Biochemist: This site on a DUF3846 domain-containing protein from Corynebacterium mixes exposed methionines and phenylalanines with charged and polar loops. How does a minibinder cover the greasy parts while satisfying the polar ones?

The target is: MATATAFEVKPNAPMKAVNVEVDNDGSITYAELQNATNARLVDVVSLETSVGALDFWLDEEGMFAPAPEVNTQVMWLMHSVGAPLHQFYVGDCLVTTADDMGRTLPLNDEQICFLENLAQQFDKPTFEYNVLMPMMLQRQL

The starting binder, with 67 residues, is: NSLADLSNFELSLLKLAGKTDRGTERIKDEYKSGEISKKEMDKALEDHKKASENAVQFIKDGFAKLQ

Structural biologist: It presents two helices, the first making mostly polar contacts and the second mostly hydrophobic ones. The structures, and every verdict on binding, come from computation rather than measurement. Each candidate is compared with its parent, the best design so far.

Biochemist: Is L to Y at binder position 16 predicted to harm binding?

Structural biologist: Yes, it is predicted to be very harmful. In the first helix, L16 rests against target F64. Tyrosine yields no reliable bound structure, perhaps because its larger, polar-tipped ring fits poorly there.

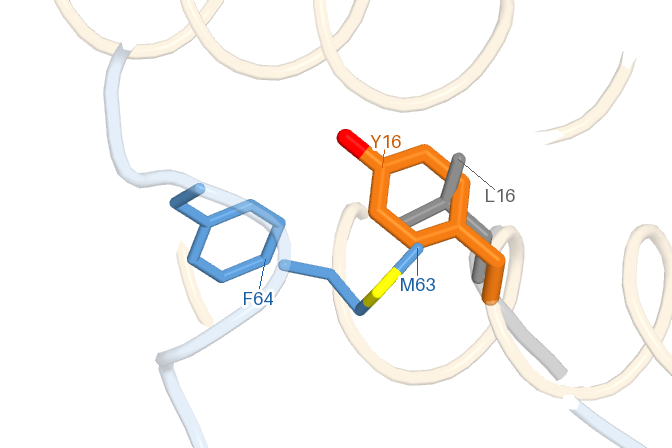
L to Y at position 16 near target M63 and F64, with the old side chain gray, the new orange and target residues blue. Each close-up shows one of several predicted models, with close polar atoms joined by dashes; a bond that most other predictions lack is treated as absent in the text.

Biochemist: What does A to M at position 51 do?

Structural biologist: It impairs predicted binding. A51, in the second helix, also meets target F64. With methionine the binder's placement becomes uncertain, suggesting little room for a long side chain.

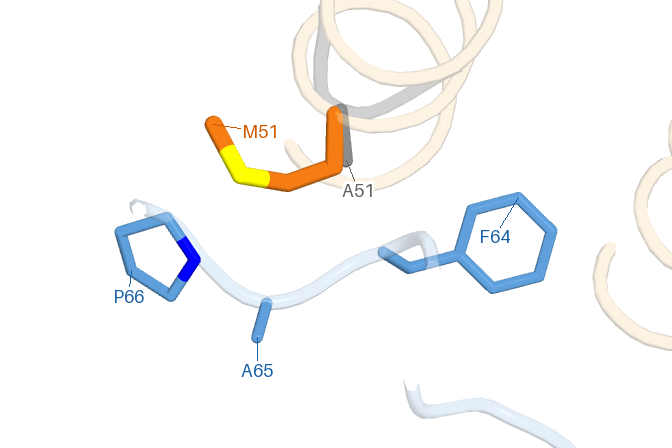
A to M at position 51, with target F64, A65 and P66.

Biochemist: Would L to M at position 11 be expected to raise or lower binding?

Structural biologist: Neither, most likely. Both hydrophobic side chains reach target H86 from the first helix. Binder K15 gains contact with target Q87, without evident benefit.

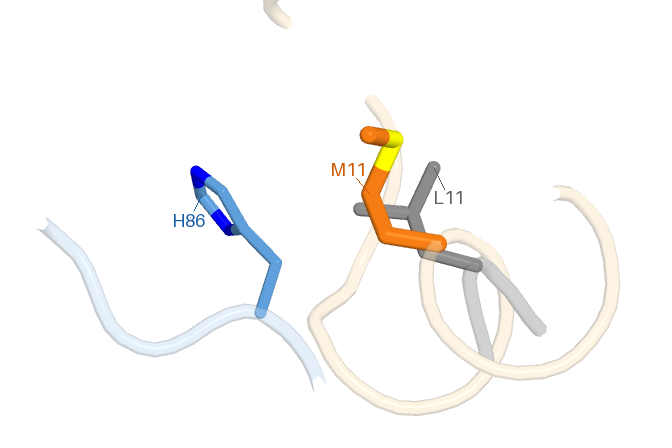
L to M at position 11, with target H86.

Biochemist: Is the candidate with N to V at position 8 predicted to be stronger or weaker?

Structural biologist: About on par, as modelled. In the first helix, N8 hydrogen-bonds to target H86 and the backbone of M135. Valine gives up those bonds but lies against target M135, M136 and Q140, which may compensate.

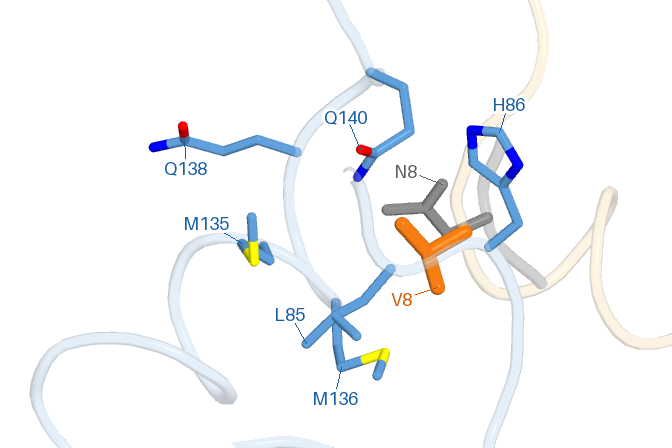
N to V at position 8, with target H86, M135, M136 and Q140.

Biochemist: Is L to A at position 16 likely to be harmful?

Structural biologist: Yes, the predicted loss is large, and no trustworthy complex emerges. Alanine probably cannot cover target F64 as leucine does. Since tyrosine also fares badly, size and shape both seem to matter.

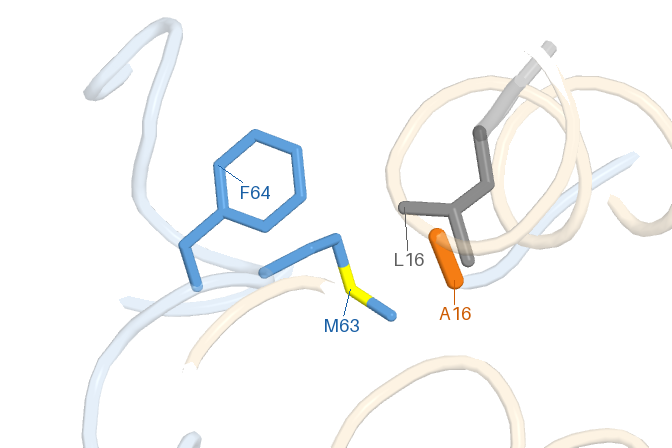
L to A at position 16, overlaid on the parent's pose, with target M63 and F64.

Biochemist: What does L to I at position 66 do?

Structural biologist: It leaves predicted binding about unchanged. At the second helix's end, leucine touches target F88 and M136, while isoleucine touches M133 and M136, apparently an even hydrophobic trade.

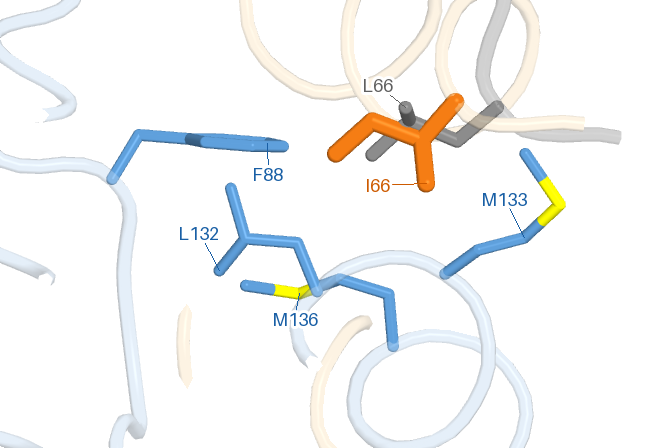
L to I at position 66, with target F88, M133 and M136.

Biochemist: Is A to S at position 4 predicted to raise or lower binding?

Structural biologist: Probably neither. Neither residue, in the binder's N-terminal loop, keeps a steady hold on the target. Elsewhere, binder S12 and K15 gain contact with target Q87, while binder L66 loses target F88.

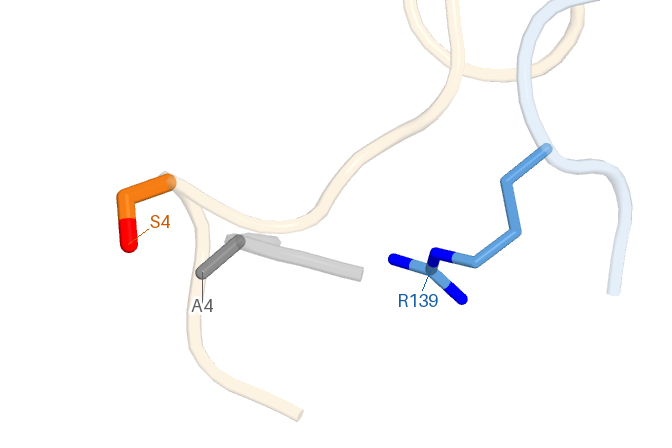
A to S at position 4, with target R139.

Biochemist: Is I to R at position 59 expected to make a stronger or weaker binder?

Structural biologist: Much weaker, by prediction. I59, in the second helix, sits against target M63. Arginine leaves the complex ill-defined, plausibly because it puts a long, charged group into a greasy contact.

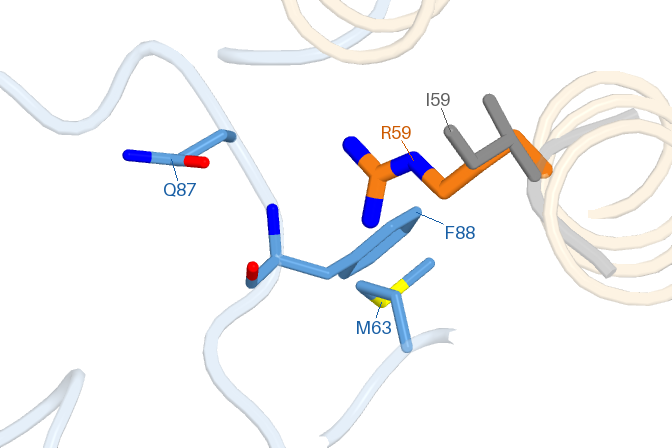
I to R at position 59, overlaid on the parent's pose, with target M63, Q87 and F88.

Biochemist: Is L to I at position 6 likely to hurt?

Structural biologist: No, likely neutral. Either loop residue only grazes target R139. The backbone of binder D5 gains a hydrogen bond to R139, but with no clear payoff.

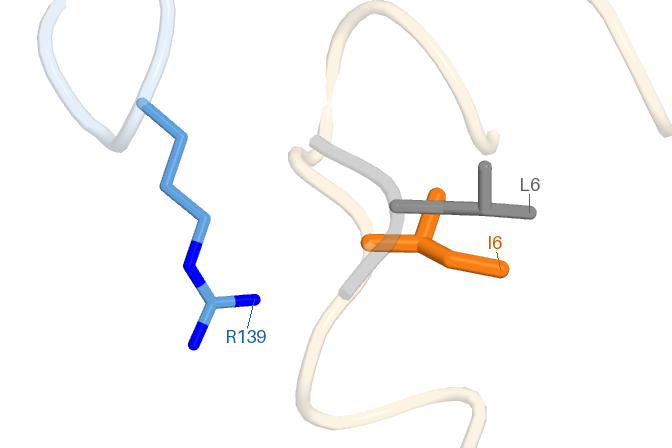
L to I at position 6, with target R139.

Biochemist: What does A to E at position 51 do?

Structural biologist: It severely impairs predicted binding, leaving no dependable pose. Glutamate brings both bulk and charge to where alanine's methyl meets target F64, and burying a carboxylate there would be costly.

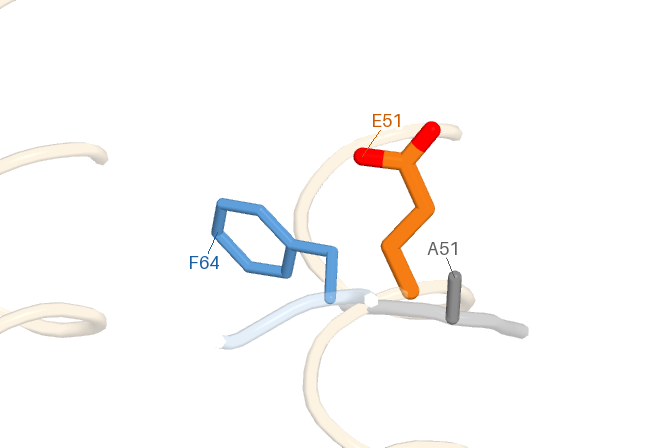
A to E at position 51, with target F64.

Biochemist: Would D to G at position 5 be expected to raise or lower binding?

Structural biologist: Raise it, most likely, and this candidate becomes the parent. Aspartate only brushes target R139, whereas glycine's backbone hydrogen-bonds to R139 and to the backbone of Q140. Binder E10 gains a salt bridge with R139, and binder L11 shifts from target H86 to Q140. Glycine's flexibility may let the loop settle against the target's tail.

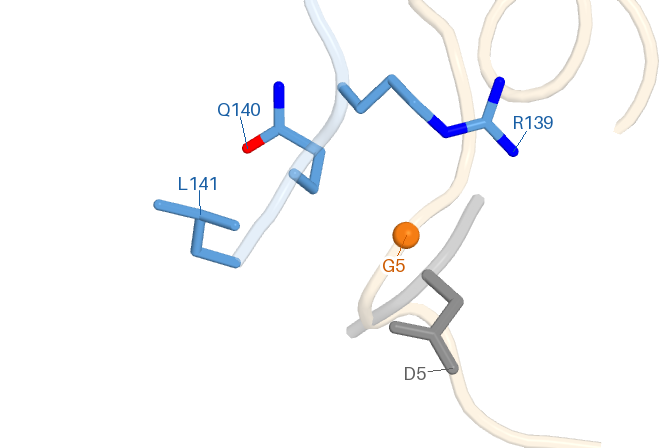
D to G at position 5, with target R139, Q140 and L141.

Biochemist: Is the candidate with G to S at position 5 modelled as stronger or weaker?

Structural biologist: Predicted to be weaker, so glycine stays. Serine makes no lasting target contact. Binder L6 and N8 lose backbone hydrogen bonds to target Q140 and Q138, respectively, and L11 returns to target H86. With both aspartate and serine trailing, the loop seems to prefer no side chain here.

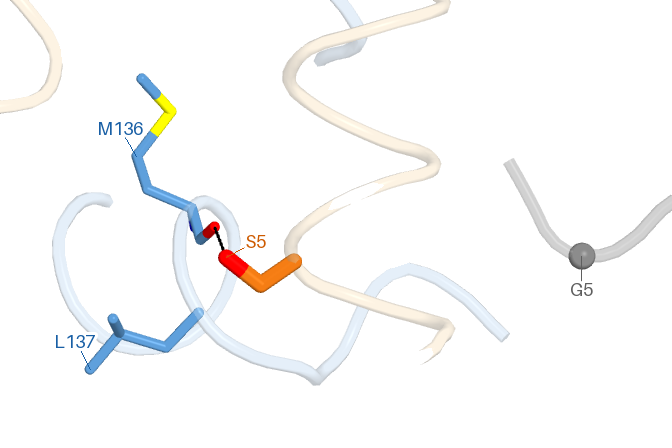
G to S at position 5, with the parent overlaid on the new pose and target M136 and L137 shown.

Biochemist: Is A to I at position 51 likely to be harmful?

Structural biologist: Yes, likely very harmful, with no convincing bound arrangement. Methionine, glutamate and isoleucine all outsize alanine, so crowding against target F64 is the simplest inference.

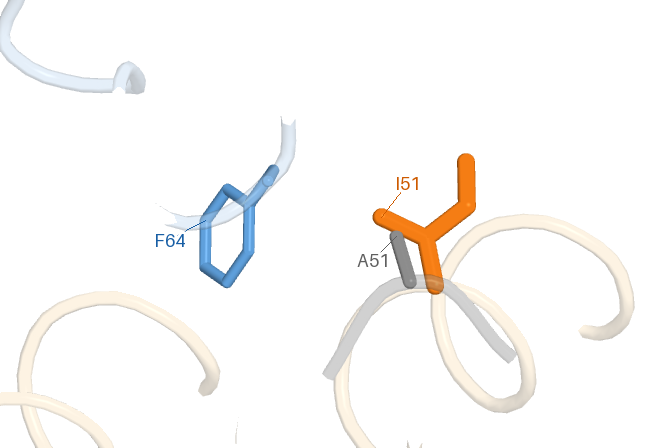
A to I at position 51, with target F64.

Biochemist: What does G to E at position 62 do?

Structural biologist: It greatly enhances predicted binding, giving a new parent. Glycine, in the second helix, hardly reaches target F88. Glutamate lies against target V70 and F88, and binder N8 gains further contact with target H86. No salt bridge appears for E62, so its methylenes may be filling a gap. Glutamate also favors a helix more than glycine does.

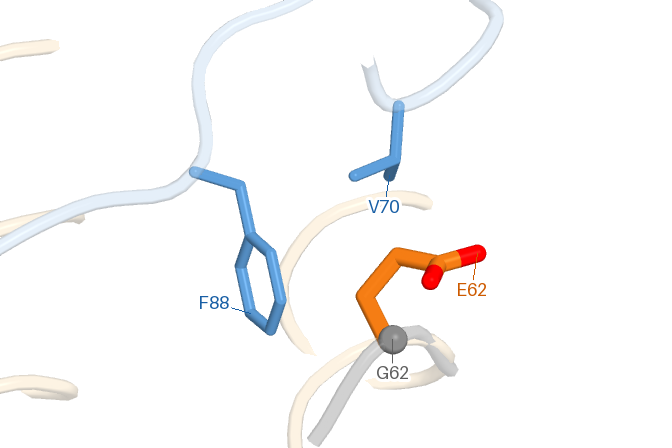
G to E at position 62, with target V70 and F88.

Biochemist: Is K to Y at position 15 predicted to raise or lower binding?

Structural biologist: It would likely leave it unchanged. From the first helix, lysine skims target H86 and Q87. Tyrosine makes fuller contact with Q87, but covering that polar residue appears to add little.

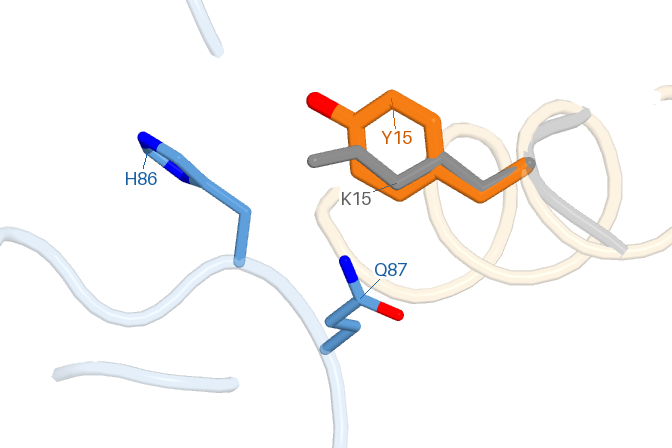
K to Y at position 15, with target H86 and Q87.

Biochemist: Is L to M at position 6 expected to give a stronger or weaker binder?

Structural biologist: Neither, by prediction, so leucine stays. Both hydrogen-bond to the backbone of target Q140 through their own backbone, which needs no particular side chain.

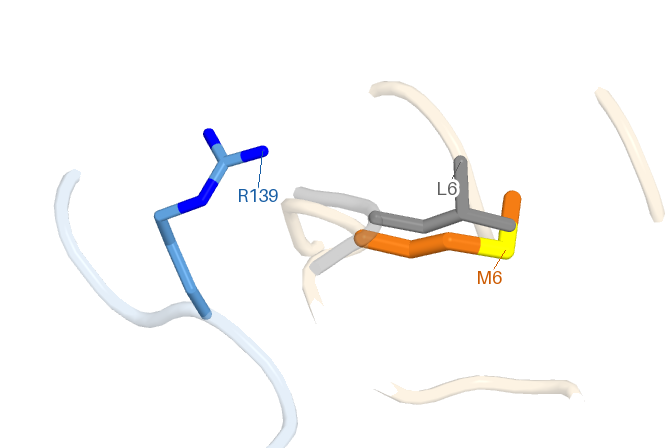
L to M at position 6, with target R139.

Biochemist: Which design comes out best?

Structural biologist: The one carrying D to G at position 5 and G to E at position 62. It is predicted to bind far better than the start, with a confidently modelled interface.

Its sequence is: NSLAGLSNFELSLLKLAGKTDRGTERIKDEYKSGEISKKEMDKALEDHKKASENAVQFIKDEFAKLQ

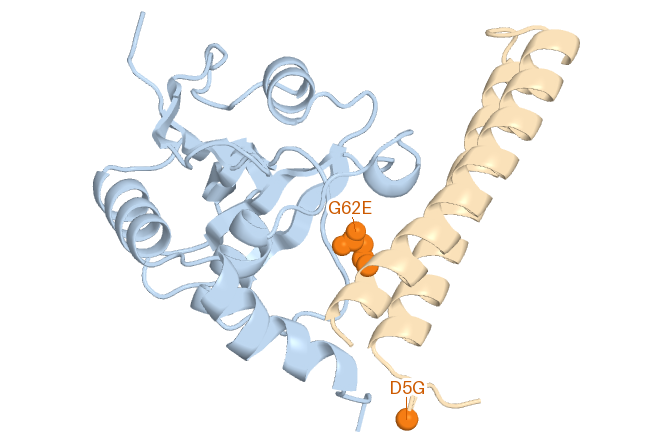
The final complex, with the target pale blue, the binder pale orange and the changed side chains as orange spheres.

Biochemist: So what does this target want from a binder?

Structural biologist: The predictions favor a close hydrophobic fit around target M63 and F64, with leucine at binder position 16, a small alanine at 51 and a nonpolar residue such as isoleucine at 59. They also favor glutamate at 62, reaching target V70 and F88, and glycine at 5, allowing backbone bonds to target R139 and Q140.

Binder F58 and F63 extend the hydrophobic face, while K19, R22 and R26 form salt bridges with the target's acidic patch of D43, E60 and E61, though no edit probes these. Binder positions 4, 6, 8, 11, 15 and 66 tolerate the substitutions tried. The predictions argue against enlarging position 51, putting alanine or tyrosine at 16, placing arginine at 59, or restoring a side chain at 5.